The target is the ribonuclease P protein component from Candidatus Aminicenantes.

Target sequence: MDERLRPVERIRRKKDFIELYRKGRRLRGRYFHLVFQPNGLEYSRMAVVVSRKIGKATVRNRLKRLVRELFRRNKNFLPGPLDLIFIAQGDAGERNREELAADFMAVLQKLAS

Starting binder sequence: SDEELIEEQIDVFEAFLEIYRGLDEDSPEFKAYYNEFENIIKAARGATYEEYIDIFYDMFKKVAAAQ

All structures and outcomes here were predicted computationally, and none has been tested experimentally.

The first mutant, p.Asp54Thr, left predicted binding essentially unchanged. Asp54, on binder helix 3, only brushed target Arg22, and threonine found no lasting partner, so there was apparently little to lose. The starting design remained the template for further mutations.

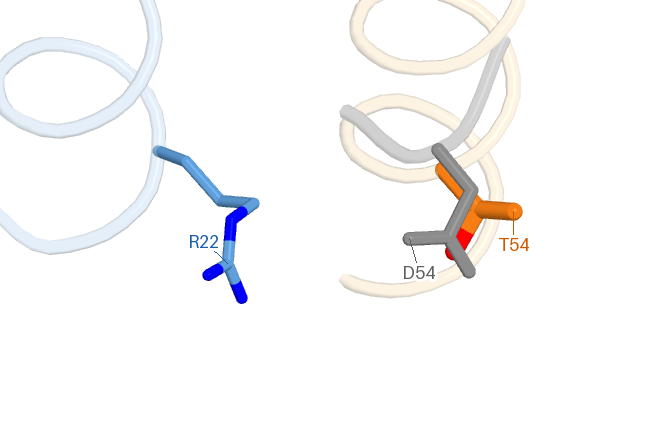
p.Asp54Thr beside target Arg22, with the old side chain gray, the new one orange and target residues blue. Only one of the repeated predictions is pictured each time, with dashes for its possible hydrogen bonds; only those that persist from model to model count as bonds in the text.

With p.Glu14Phe + p.Ile19Gln, both on helix 1, the binder was predicted to bind more tightly. Position 14 gave up a salt bridge to target Arg52 but now lay against both Arg52 and Arg60, as aromatic rings often do with arginine. Gln19 hydrogen-bonded to the backbone of target Val48, which isoleucine's side chain could not do. Either change could account for the gain, and both entered the template.

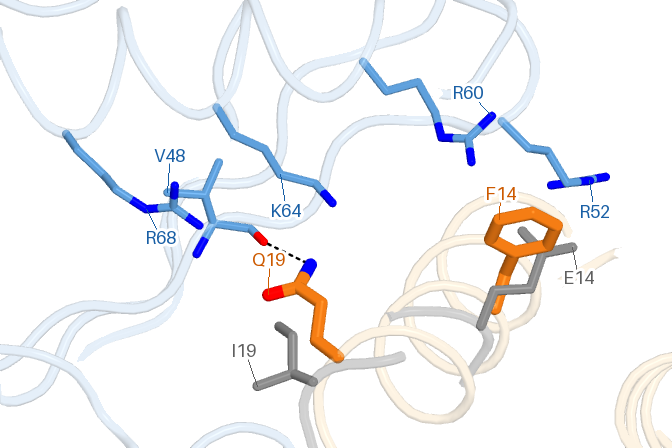
p.Glu14Phe + p.Ile19Gln with target Val48, Arg52 and Arg60.

The predicted effect of p.Val12Leu + p.Phe14Arg was negative. Leu12, on helix 1, exchanged contact with target Phe17 for Ile87. Arg14 placed a positive charge near target Arg60, and binder Glu18 lost its salt bridges to target Arg60 and Lys64, making repulsion a plausible cause.

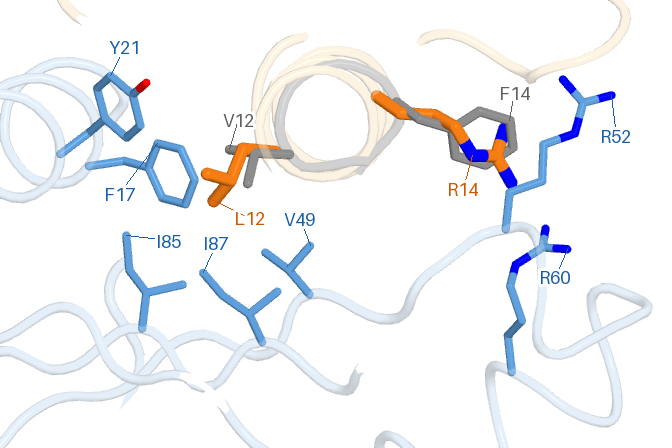
p.Val12Leu + p.Phe14Arg with target Phe17, Tyr21, Arg52 and Arg60.

On helix 3, p.Tyr57Gly was expected to hurt. The tyrosine had covered target Ile18 and Arg22 and hydrogen-bonded to Glu19. Glycine left that patch almost untouched and may also have loosened the helix.

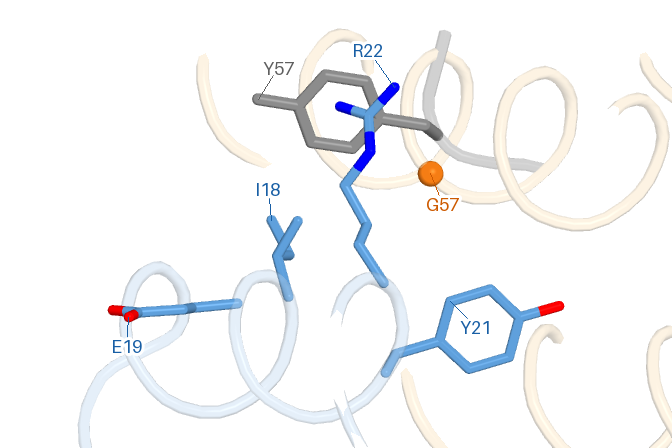
p.Tyr57Gly with target Ile18, Glu19 and Arg22.

The mutant p.Val12Leu + p.Tyr49Glu was predicted to bind about as well as the template, which was kept. Leu12 retained valine's contacts with target Phe17, Tyr21 and Val49 and added Ile87. On helix 3, Glu49 lost tyrosine's hydrogen bond to target Arg26. Both mutations may have been tolerated, or their effects may have cancelled.

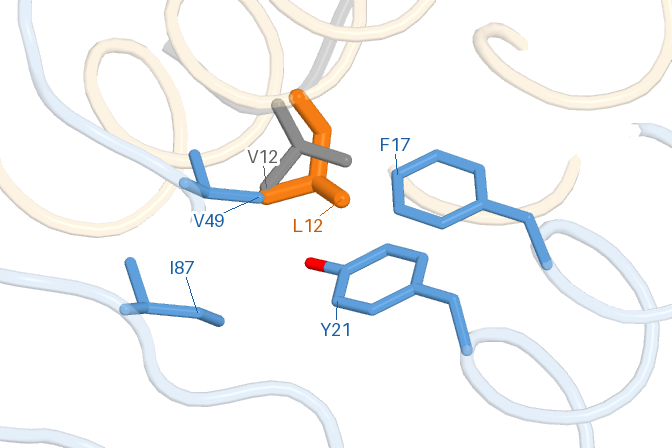
p.Val12Leu with target Phe17, Tyr21, Val49 and Ile87.

Combining p.Glu8Asp + p.Tyr20Trp on helix 1 gave what was expected to be a much weaker binder. The shorter Asp8 left target Tyr21 and Ile87 for Arg28 and His33. Trp20 still lay along target Ile11 to Lys14 and Phe17, but lacked tyrosine's hydrogen bond to the Ile11 backbone. The two effects could not be separated.

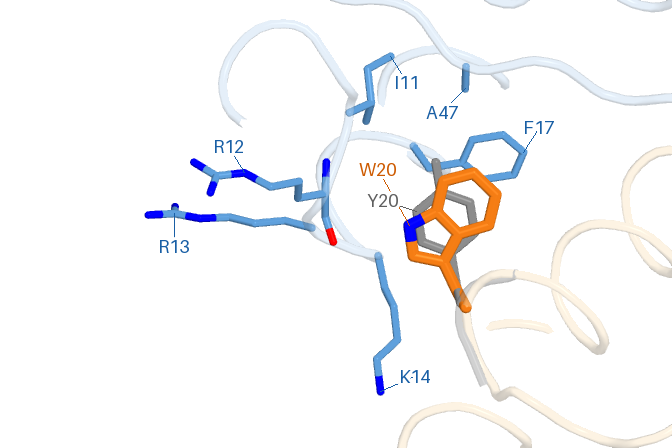
p.Tyr20Trp with target Ile11 to Lys14 and Phe17.

For p.Glu7Tyr + p.Arg21Leu, also on helix 1, the predicted effect was neutral, and neither was retained. Tyr7 forfeited salt bridges to target Arg52 and Lys53, while Leu21 removed a positive charge near target Lys14. Lost attraction and relieved repulsion may have balanced.

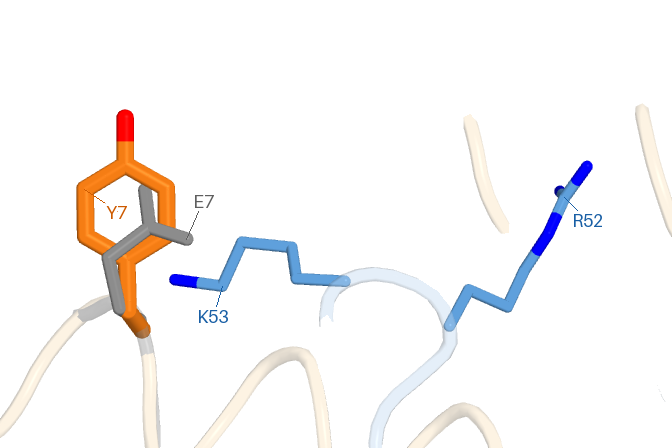
p.Glu7Tyr with target Arg52 and Lys53.

The p.Gln9Trp mutant was predicted to bind more weakly. Both side chains rested against target Tyr21 from helix 1, so the local contact did not explain this. Elsewhere, binder Tyr49 and Tyr57 lost hydrogen bonds to target Arg26 and Glu19, suggesting that the bulky ring disturbed helix 3.

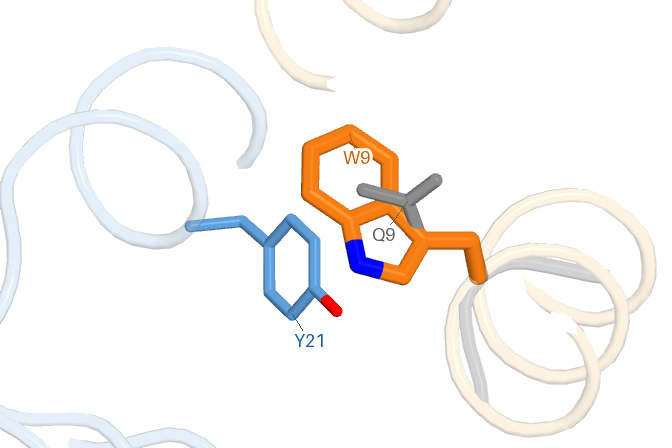
p.Gln9Trp with target Tyr21.

The helix 1 pair p.Ile10Asn + p.Phe16Trp had a strongly negative predicted effect. Asn10 lost isoleucine's contact with target Arg52. Trp16 stayed against target Lys14 and Phe17 and bonded to the Arg12 backbone, but no longer reached Ile18, and binder Tyr20 lost its hydrogen bond to target Ile11. Crowding by tryptophan and asparagine's poor helix propensity were both possible causes.

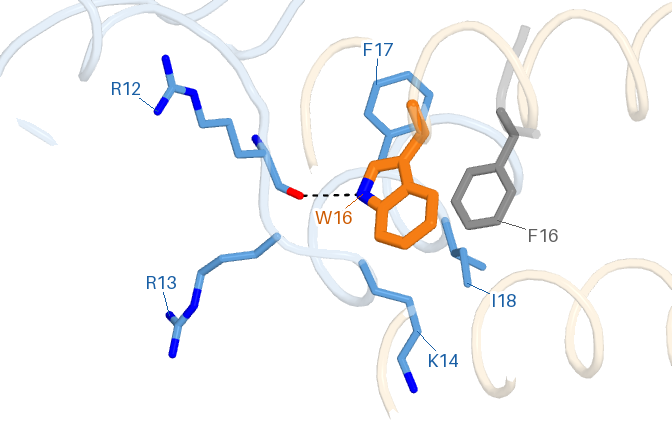
p.Phe16Trp with target Arg12, Lys14, Phe17 and Ile18.

Introducing p.Asp11Trp + p.Phe60Trp was expected to hurt greatly. Asp11, on helix 1, had hydrogen-bonded to target Ser51 and the Arg52 backbone and paired with Arg52's charge. Tryptophan merely leaned on Arg52 and Lys53. Trp60, on helix 3, kept phenylalanine's contacts with target Phe17 and Ile18, so the lost polar network seemed the likelier cause.

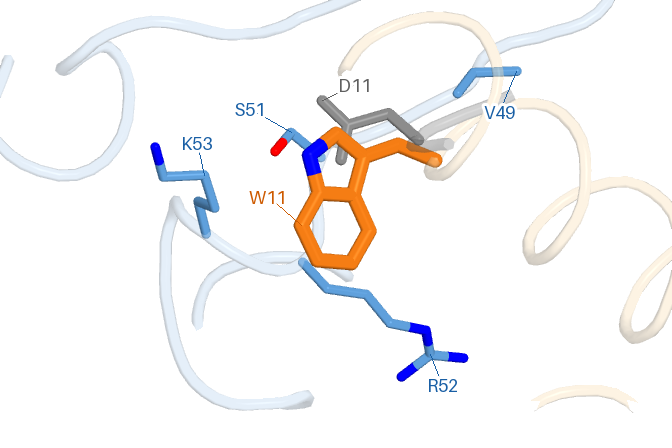
p.Asp11Trp with target Ser51, Arg52 and Lys53.

Predicted binding hardly moved with p.Phe16Tyr + p.Phe60Met, and the template stood. Tyr16 preserved the contacts with target Lys14, Phe17 and Ile18, and Met60 those with Phe17 and Ile18. This patch apparently did not require a ring at binder position 60.

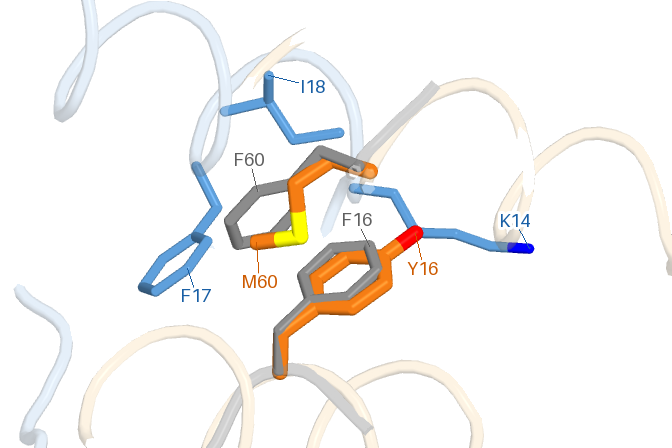
p.Phe16Tyr + p.Phe60Met with target Lys14, Phe17 and Ile18.

The mutant p.Phe16Met + p.Glu18Gln was expected to be a weaker binder. Met16 only grazed target Phe17, where the ring had spanned Lys14, Phe17 and Ile18. Nearby on helix 1, neutral Gln18 could not maintain the salt bridges to target Arg60 and Lys64. Either loss could have mattered.

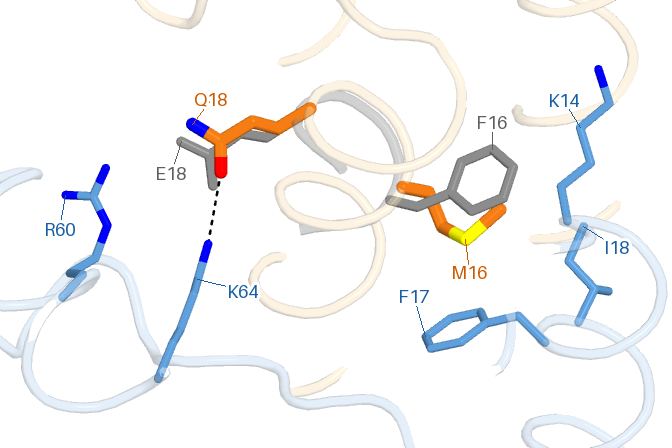
p.Phe16Met + p.Glu18Gln with target Phe17, Arg60 and Lys64.

On its own, p.Tyr49Trp made no appreciable difference to predicted binding and was not kept. A hydrogen bond to target Arg26 gave way to packing against the same residue, suggesting that the bond was dispensable.

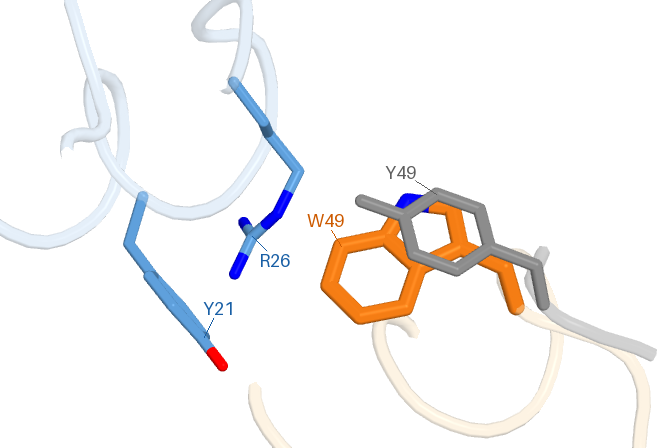
p.Tyr49Trp with target Tyr21 and Arg26.

With p.Tyr20Arg + p.Arg21Ile, the binder was predicted to bind more weakly. Arg20 kept the hydrogen bond to the target Ile11 backbone but lost the ring's broad contact with Ile11 to Lys14 and Phe17. Ile21 replaced a like charge near target Lys14 with packing. That exchange looked benign, pointing tentatively to the missing ring.

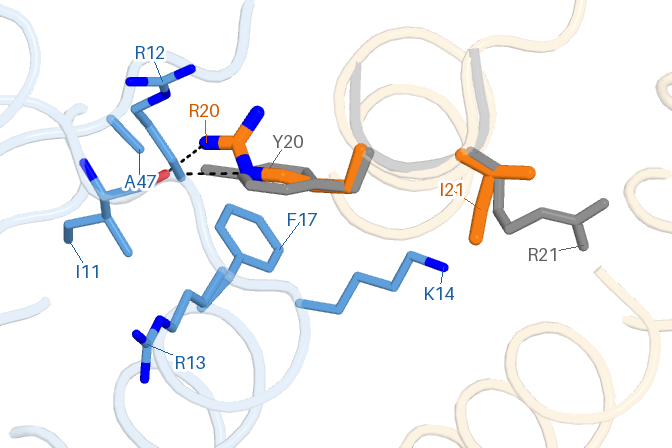
p.Tyr20Arg + p.Arg21Ile with target Ile11 to Lys14 and Phe17.

The predicted effect of p.Glu7Asp + p.Asp11His was strongly negative. Asp7 kept the salt bridge to target Lys53 but not the one to Arg52. His11 still bonded to target Ser51, yet lost both the charge pairing and the backbone bond with Arg52. As with Trp11, binder Tyr34 also lost its bond to target Arg52, suggesting that a small acid at position 11 helped organize this region.

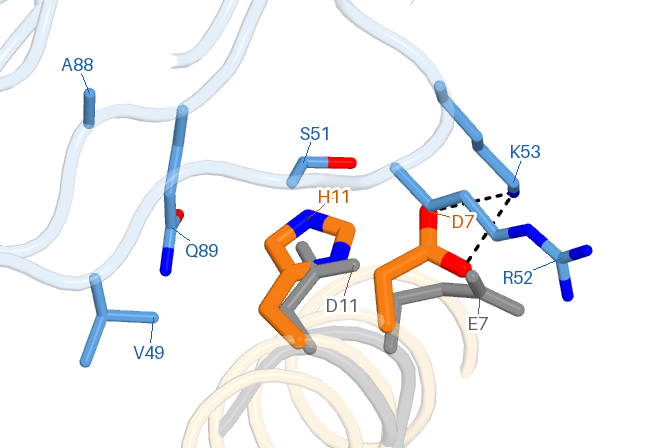
p.Glu7Asp + p.Asp11His with target Ser51, Arg52 and Lys53.

Together, p.Ile10Leu + p.Phe60Met were expected to help, and both joined the template. Leu10 touched target Arg52 less than isoleucine had, and Met60 covered target Phe17 and Ile18 as phenylalanine had. These contacts did not explain the gain, though leucine's preference for helices may have contributed.

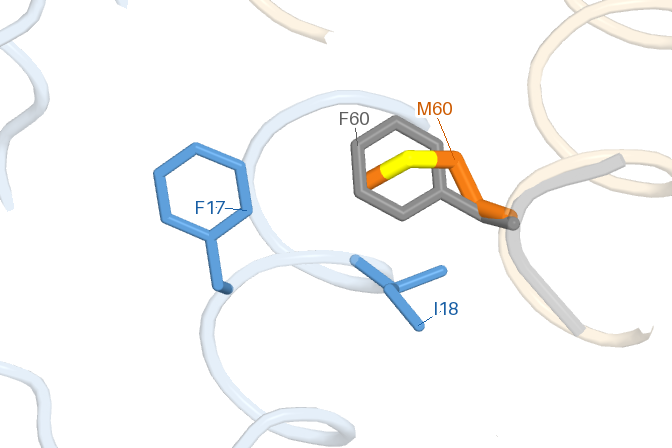
p.Phe60Met with target Phe17 and Ile18.

Adding p.Phe56Leu on helix 3 gave a mutant predicted to bind more tightly, and it became the template. Leucine sat against target Tyr21, as the ring had, while binder Glu8 and Gln9 gained hydrogen bonds to target His33 and Tyr21, respectively. Some other contacts lapsed, but the smaller side chain may have let helix 1 settle around that tyrosine.

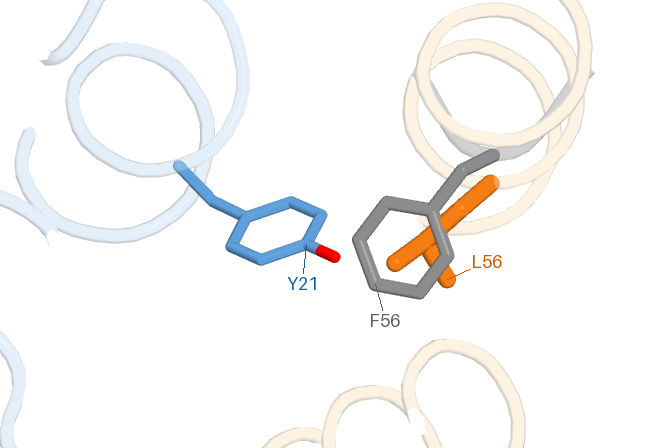
p.Phe56Leu with target Tyr21.

The mutant p.Tyr20Trp + p.Met60Phe was expected to be a weaker binder than that template. Trp20 held the bond to the target Ile11 backbone this time and reached Ala47, but no longer packed along Ile11 to Arg13. Phe60 touched the same target residues as methionine. Neither mutation was isolated, although in both its appearances Trp20 reproduced only part of tyrosine's role.

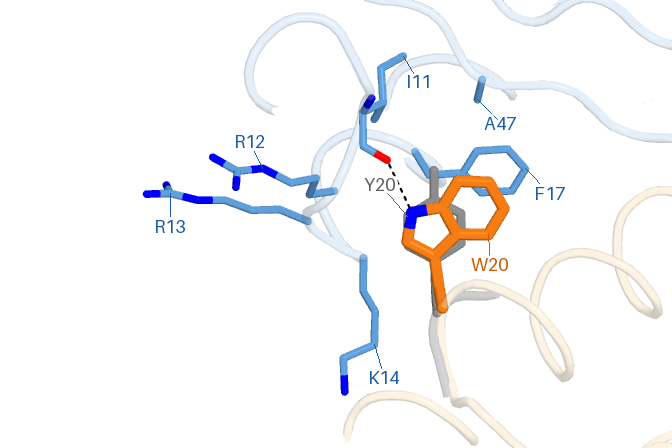
p.Tyr20Trp with target Ile11 to Lys14, Phe17 and Ala47.

The best design overall carried p.Ile10Leu + p.Glu14Phe + p.Ile19Gln + p.Phe56Leu + p.Phe60Met. It was predicted to bind far more tightly than the start, with a confidently modelled interface.

Final binder sequence: SDEELIEEQLDVFFAFLEQYRGLDEDSPEFKAYYNEFENIIKAARGATYEEYIDILYDMMKKVAAAQ

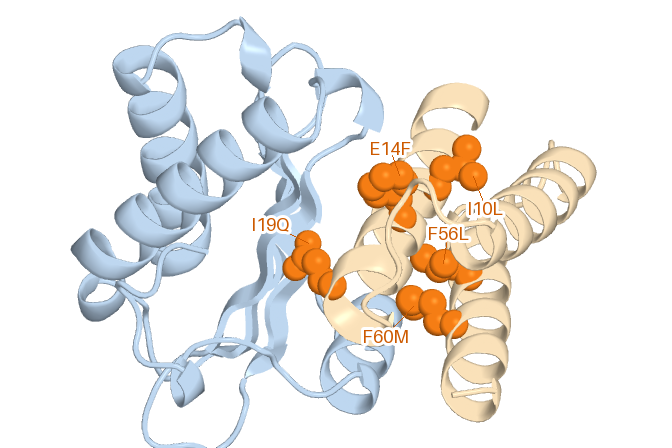
The final complex, with the target pale blue, the binder pale orange and side chains that differ from the start as orange spheres.

The predictions favored a binder whose helix 1 combined acids facing the target's basic residues with well-fitted rings. The acids were Asp11 at target Ser51 and Arg52, and Glu18 at target Arg60 and Lys64. The rings were Phe14 against target Arg52 and Arg60, phenylalanine or tyrosine at position 16 over target Phe17 and Ile18, and Tyr20 along target Ile11 to Lys14. Binder Gln19 bonded to the target Val48 backbone, and binder Glu8 reached target Tyr21. On helix 3, the predictions favored Tyr57 with the nonaromatic hydrophobic residues Leu56 and Met60, while positions 49 and 54 appeared tolerant.

They argued against replacing binder Asp11 or Tyr20, and against tryptophan at 9 or 16, methionine at 16, arginine at 14, a shorter acid at 8, a neutral residue at 18 and glycine at 57. Only positions 9, 49, 54, 56 and 57 were mutated alone, so the other preferences remain inferences from paired mutations.